The target was a leucine-rich repeat domain-containing protein from Leptospira borgpetersenii.

Target sequence: MGRHIRTLPKEIVQLQRLQDLFLSGNRFIKLPKEIGQLQNLRELDLSENQLTNLPNEIGQLQNLRELDLSENNFSPQERKKIQNLLPNCEITWDK

Starting nanobody, numbered sequentially along the chain: QVQLQESGGGLVQPGGSLRLSCAASGTTFNNRQVGWYRQAPGKERELVASIYSVDFTLYAESVEGRFTISRDNVKNTLYLQMNSLKPEDTAMYYCRDYVRKSWGQGTQVTVSS

Predicted starting complex, target first:
Amino acid sequence: MGRHIRTLPKEIVQLQRLQDLFLSGNRFIKLPKEIGQLQNLRELDLSENQLTNLPNEIGQLQNLRELDLSENNFSPQERKKIQNLLPNCEITWDK
Amino acid sequence: QVQLQESGGGLVQPGGSLRLSCAASGTTFNNRQVGWYRQAPGKERELVASIYSVDFTLYAESVEGRFTISRDNVKNTLYLQMNSLKPEDTAMYYCRDYVRKSWGQGTQVTVSS
Repeated sequence: MGRHIRTLPKEIVQLQRLQDLFLSGNRFIKLPKEIGQLQNLRELDLSENQLTNLPNEIGQLQNLRELDLSENNFSPQERKKIQNLLPNCEITWDK
Repeated sequence: QVQLQESGGGLVQPGGSLRLSCAASGTTFNNRQVGWYRQAPGKERELVASIYSVDFTLYAESVEGRFTISRDNVKNTLYLQMNSLKPEDTAMYYCRDYVRKSWGQGTQVTVSS
């Protein structure tokens, strides 16, 4: 099995003007806290990964309107935590 | 209306190369996240490569070092250069315009010994 567990390169934060980020199907197990620096993000697609949590810094994305977290491995407790961090964001948990 | 048309697939021997193209009409790829996905029979669709800007690309680990995504903004065409092909790369390959959430019809790549 050539399965690789991936981490999003920190260099993505150089794209401060980015409004849409689509990372579906990348086998990520975690995101760097630097994701919170992408303050202009409005849509983030993290579906079809292996995430069990997100960094608390996800809550810094106060302009985020849509977040797709479907087909990951989030517990009910982590789902509640994320919803509290992003109270105005439409979060997709299930397809 | 937006249309995406993939081409360049085919049957190739292991170790061979193919160059996939995706032509767009009704939209431009300029300054957008665009990418290639693939789906093998009985498997879920997976990301192969994505290009976000001239200086930022992301590859699935299984293809890194072998595949290269690029685009030609003048021709409004997205490319995938696939080298050192393996049977595991056999799949239908699709391009995607993430802003329009559009898919192409797909082009079949078959790598067999």

All structures and outcomes below were computed predictions, not measurements.

## Trial 1

The nanobody received Q33T in CDR1, Y52R and F56W in CDR2, and Y98H in CDR3. The starting design, the first parent, had no reliable placement on the target, so its contacts were unknown. According to the model, the set likely diminished binding. The variant could not be placed reliably either, leaving the loss unexplained, and it was dropped.

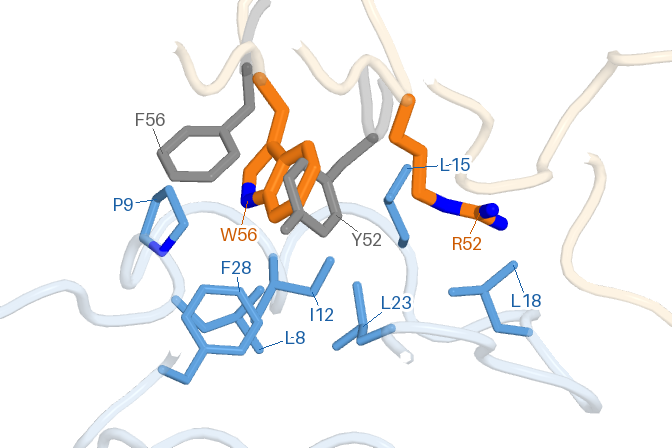
Binder mutations F56W and Y52R overlaid near target P9, I12, L15 and L23, with old side chains gray, new ones orange and target residues blue. Dashes in these pictures mark polar contacts in a single prediction; the text counts only contacts that most of the models share.

## Trial 2

V99R put a long, positive side chain in place of a CDR3 valine with no assignable partners. Between parent and variant, neither was predicted to be the better binder. The pose stayed uncertain, and the parent was kept.

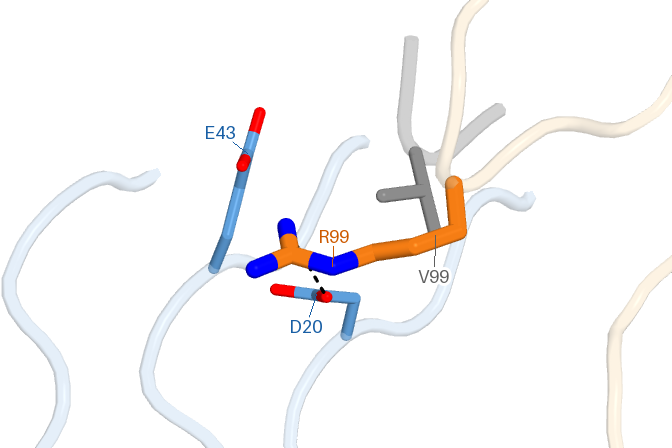
Binder mutation V99R with target D20 and E43.

## Trial 3

S53T and L58V introduced beta-branched side chains at two CDR2 positions whose contacts were unknown. With both present, the binder's hold on the target was predicted to loosen. No dependable pose emerged to show why, and the pair was discarded.

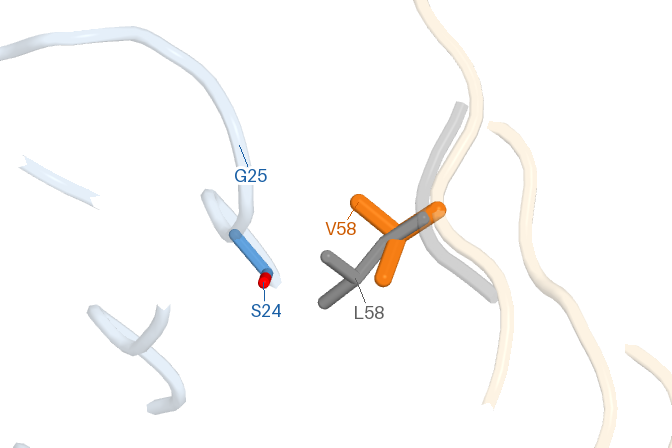
Binder mutation L58V in an overlay with target S24 and G25.

## Trial 4

F56N exchanged an aromatic ring, still without known partners, for a small polar amide. The computed binding call was weakened relative to the parent, which stayed. The variant's placement was also unsettled, but this single mutation suggested that the ring contributed something useful.

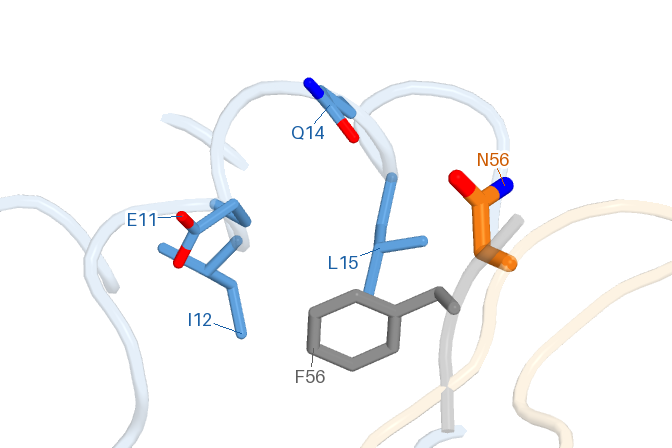
Binder mutation F56N with target E11, I12, Q14 and L15.

## Trial 5

F56R replaced the same ring with a flexible, charged side chain. The prediction read as a probable loss in affinity, so F56 was retained. No contacts could be assigned, though losses with both asparagine and arginine hinted at a need for hydrophobic character here.

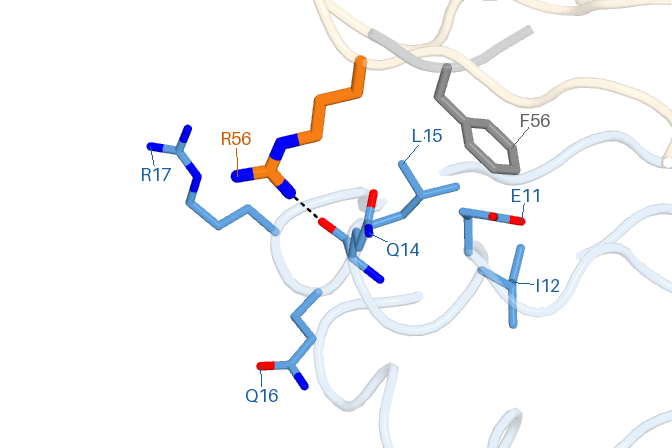
Binder mutation F56R with target E11, I12, Q14, L15, Q16 and R17.

## Trial 6

D55N removed a negative charge from CDR2, and Y98L put a smaller, aliphatic residue in CDR3. Neither old residue had defined contacts. From what the model said, the pair likely enhanced binding, and the variant became the parent.

The complex now had a credible pose, in which binder N55 grazed target Q14 and binder L98 brushed target F22. Such light contacts hardly explained the gain. Shedding charge or bulk may have let neighbouring residues settle onto the target, but neither mutation was tested alone.

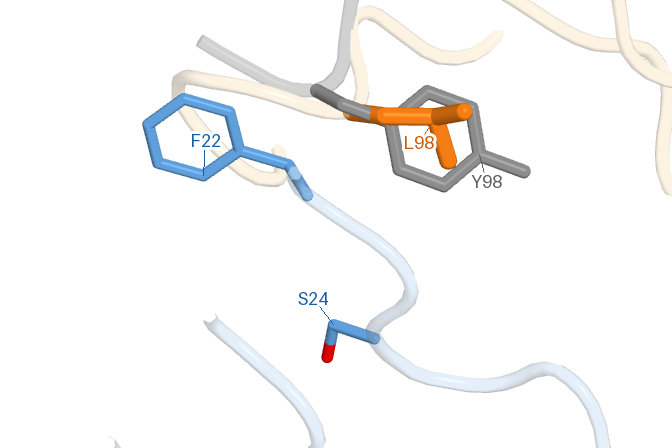
Binder mutation Y98L in an overlay with target F22 and S24.

## Trial 7

Q33N, S50R, F56S and R96Y were made together. In the parent, Q33 hydrogen-bonded to the backbone of target D20 and F22 and rested against L21, while binder F56 lay on target L8, P9, E11, I12 and L15. Binder S50 and R96 had no persistent partners.

Of the two designs, the parent was by far the better predicted binder, and it stayed. The variant lost its defined pose. Serine could not have covered the largely hydrophobic patch under F56, and the shorter amide at 33 may have fallen short of the target backbone, although the four effects were not separable.

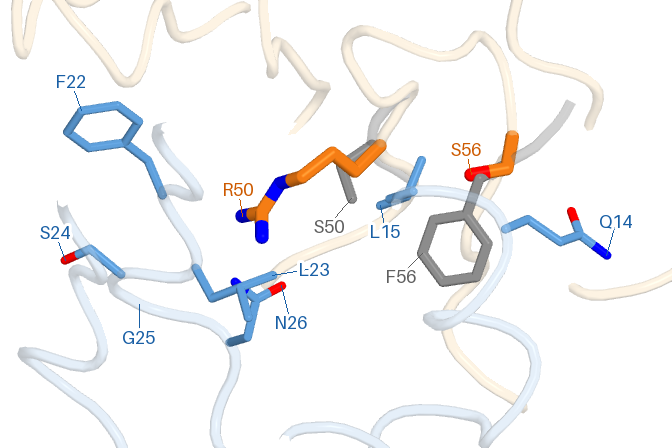
Binder mutations F56S and S50R overlaid near target Q14, L15, F22, L23 and S24.

## Trial 8

V99R was tried on the current parent, where V99 sat against target F22. With arginine present, the binder's hold was expected to tighten, and the mutation was carried forward.

R99 kept the contact with target F22 and added salt bridges to target D20 and E43. Its hydrocarbon stem and charged tip seemed well suited to a ring beside two acids. The same mutation had made no difference in trial 2, perhaps because those pairings required an already seated binder.

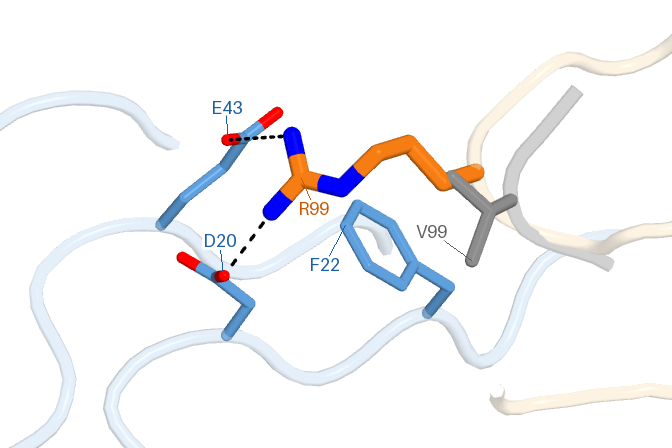
Binder mutation V99R with target D20, F22 and E43.

## Trial 9

This trial combined Y52D, L58V, Y59L and L98Y. Binder Y52 had leaned on target L21 and L23, and binder L58 on target P9, while Y59 and L98 only skimmed target I5 and F22, respectively.

The modelled binding call was greatly weakened relative to the parent, and the set was dropped. The variant had no trustworthy placement. A carboxylate facing two leucines was a plausible cause, though the other mutations may have contributed.

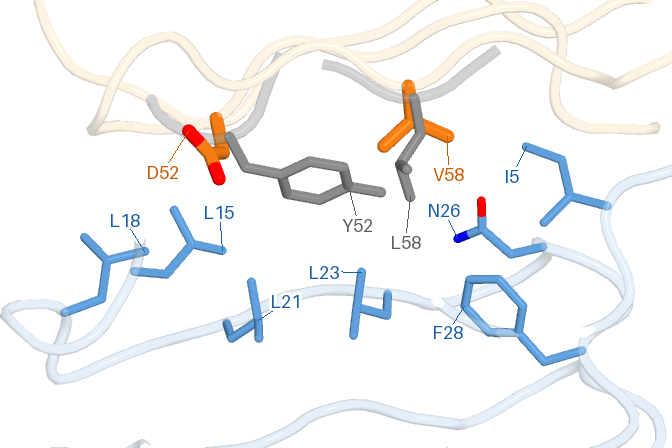
Binder mutations Y52D and L58V overlaid near target I5, L15, L21 and L23.

## Trial 10

N30R, R32P and V34I altered CDR1 residues with no lasting target contact, while R99K changed the residue engaging target D20, E43 and F22. The prediction pointed to probably no real difference in affinity, so the parent stood.

K99 kept the salt bridge to target D20 and the packing against F22 but lost E43, and binder L58 gained contact with target L8. The E43 bridge appeared dispensable, unless the other changes compensated for it.

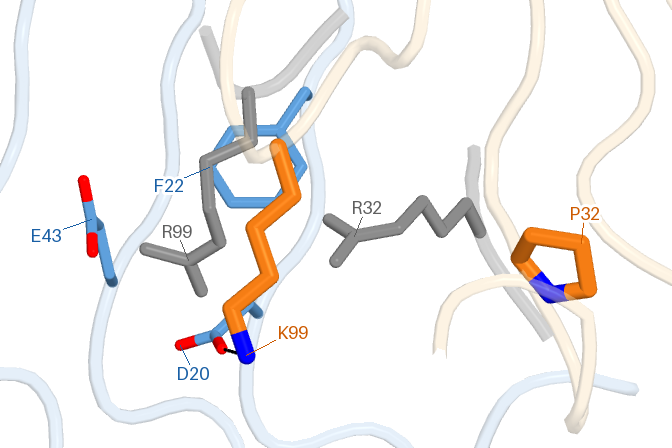
Binder mutations R99K and R32P with target D20, F22 and E43.

## Trial 11

Y59H put a smaller ring where the binder's tyrosine had lightly touched target I5. By the model's account, it likely had no effect on binding, and it was not kept. H59 made no consistent contact, suggesting that the touch on I5 had been worth little.

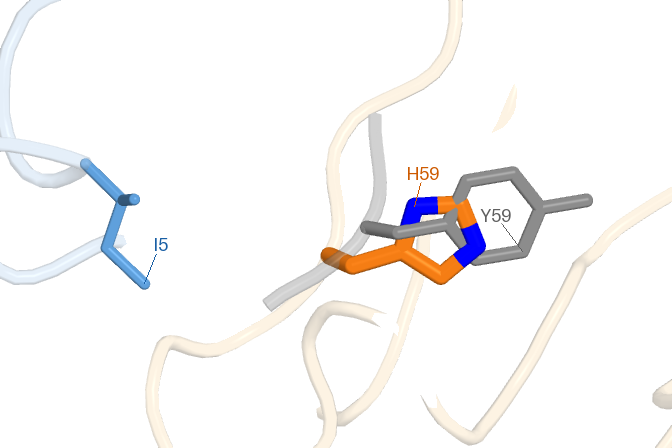
Binder mutation Y59H with target I5.

## Trial 12

The mutations were Q33Y, N55Y, Y59F and L98V. Binder Q33 had hydrogen-bonded to the backbone of target D20 and F22 and lain against L21 and F22. The other three had marginal contacts with target Q14, I5 and F22, respectively.

Of parent and variant, the parent was predicted to bind far better and was retained. The variant could not be positioned with confidence. A bulky tyrosine probably could not reproduce glutamine's two backbone bonds, but that mutation was not isolated.

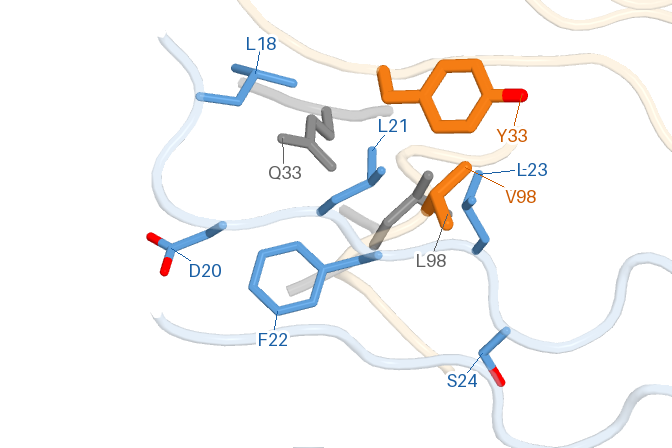
Binder mutations Q33Y and L98V with target D20, L21, F22 and L23.

## Trial 13

F29L, N31G, S53T and R99K came together. Binder F29 and N31 had no regular target partners, S53 grazed target L15, and R99 paired with target D20 and E43 while lying on F22. With all four present, the binder's hold was predicted to tighten greatly, and this variant became the parent.

L29 and G31 still made no sustained contact, T53 brushed target Q14 and L15, and K99 kept target D20 and F22 but not E43. Binder Y52 gained a hydrogen bond to the backbone of target F22. Meanwhile, binder Q33 lost its packing against F22, and binder K101 lost a salt bridge to target D68.

These contacts did not readily account for so large a gain. R99K had been part of a neutral set in trial 10, so the other mutations may have helped by reshaping CDR1 and CDR2, though none could be credited individually.

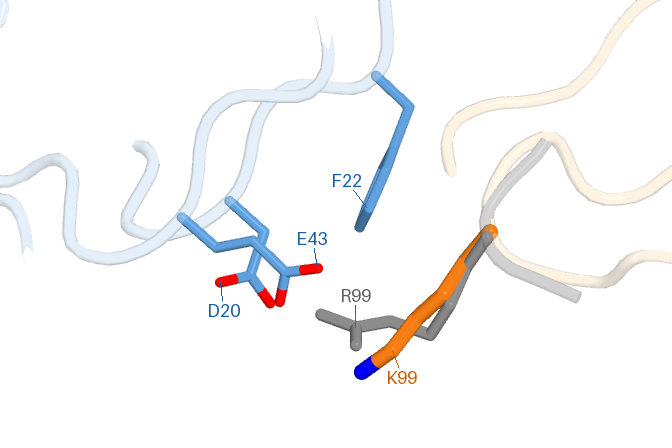
Binder mutation R99K with target D20, F22 and E43.

## Trial 14

F56Y added a hydroxyl to the ring that covered target P9, E11, I12 and L15. Predicted binding came out sharply weakened relative to the parent, and F56 stayed.

Y56 still met target E11, I12 and L15 but traded P9 for Q14. Elsewhere, binder Y37 hydrogen-bonded to the backbone of target S24, and binder E46 and L47 met target R27 and N26, respectively. The hydroxyl may have fitted poorly in the hydrophobic patch and shifted the whole binder, at a cost the new contacts did not repay.

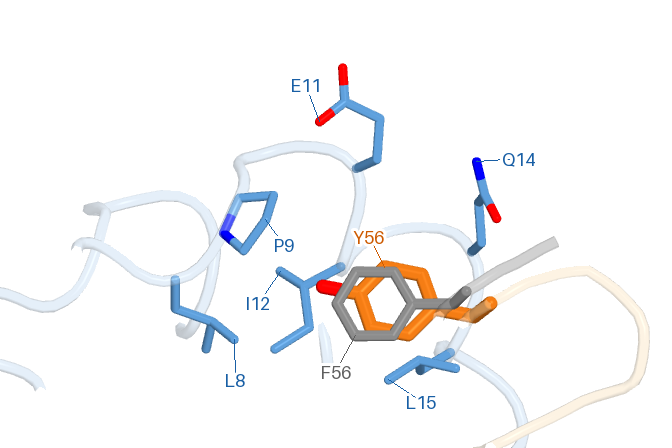
Binder mutation F56Y with target P9, E11, I12, Q14 and L15.

## Trial 15

This variant carried N30K, R32E, Y52L and K99R. Binder N30 and R32 had no stable partners. Y52 had covered target L15, L21 and L23 and bonded to the F22 backbone, while K99 engaged target D20 and F22. The prediction read as a probable large loss in affinity, and the set was discarded.

L52 kept target L21 and L23 but lost L15 and the hydrogen bond. Binder K30 and E32 found no steady partners, R99 held target D20 and F22, and binder E46 gained a salt bridge to target R27. Since arginine had served at 99 before, losing the tyrosine seemed the likeliest cause, although the CDR1 charge changes could not be excluded.

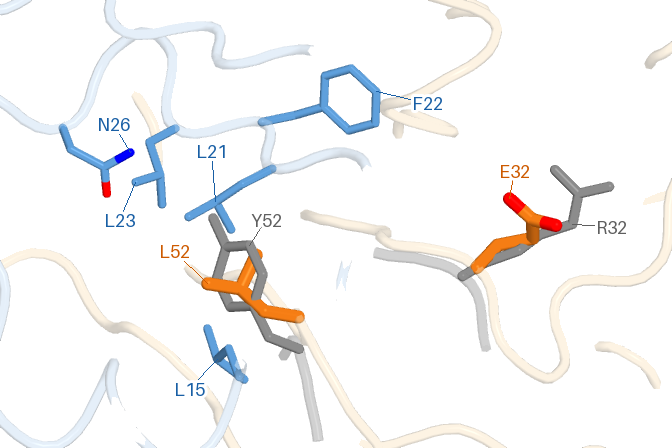
Binder mutations Y52L and R32E with target L15, L21, F22 and L23.

## Trial 16

T53V, F56L, Y59W and L98V were combined. Binder F56 had occupied the patch around target I12, and the backbone of Y59 had hydrogen-bonded to target R6. T53 had lightly touched target Q14 and L15, and L98 target F22.

The model indicated that the set likely diminished binding severely, so the parent remained. No reliable pose survived. Leucine may have filled the patch less well than phenylalanine, but the accompanying mutations left that uncertain.

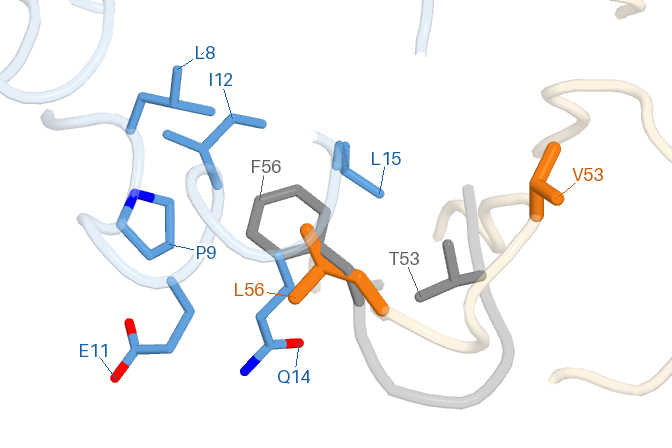
Binder mutations F56L and T53V with target P9, E11, I12, Q14 and L15.

## Final design and target preferences

The best design came from trial 13. It differed from the start by F29L, N31G, S53T, D55N, Y98L and V99K, and had far better predicted binding and a confidently modelled interface.

Final sequence: QVQLQESGGGLVQPGGSLRLSCAASGTTLNGRQVGWYRQAPGKERELVASIYTVNFTLYAESVEGRFTISRDNVKNTLYLQMNSLKPEDTAMYYCRDLKRKSWGQGTQVTVSS

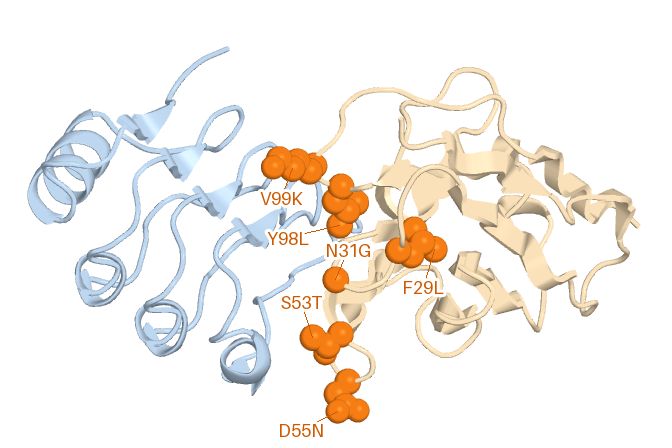
The whole final complex, with the target pale blue, the binder pale orange and side chains that differ from the start as orange spheres.

The predictions favored an interface carried by binder positions 33, 52, 56 and 99. Phenylalanine at 56, against target P9, E11, I12 and L15, had the firmest support, since asparagine, arginine and even tyrosine each did worse alone. Tyrosine at 52 combined leucine packing with a backbone hydrogen bond, and glutamine at 33 bonded to the backbone of target D20 and F22, though both were varied only in combinations. Position 99 suited a long, positive side chain, lysine or arginine, reaching target D20 across F22. Binder L58 on target L8 and P9, and the Y59 backbone bond to target R6, added support.

The predictions also favored keeping binder N55 with L98, and L29 and G31 with T53, despite their sparse contacts. Binder K101 lay near the like-charged target K95, an untested possible liability. The changes to avoid, on this evidence, were polar groups at 56 and combinations that replaced Y52 or Q33.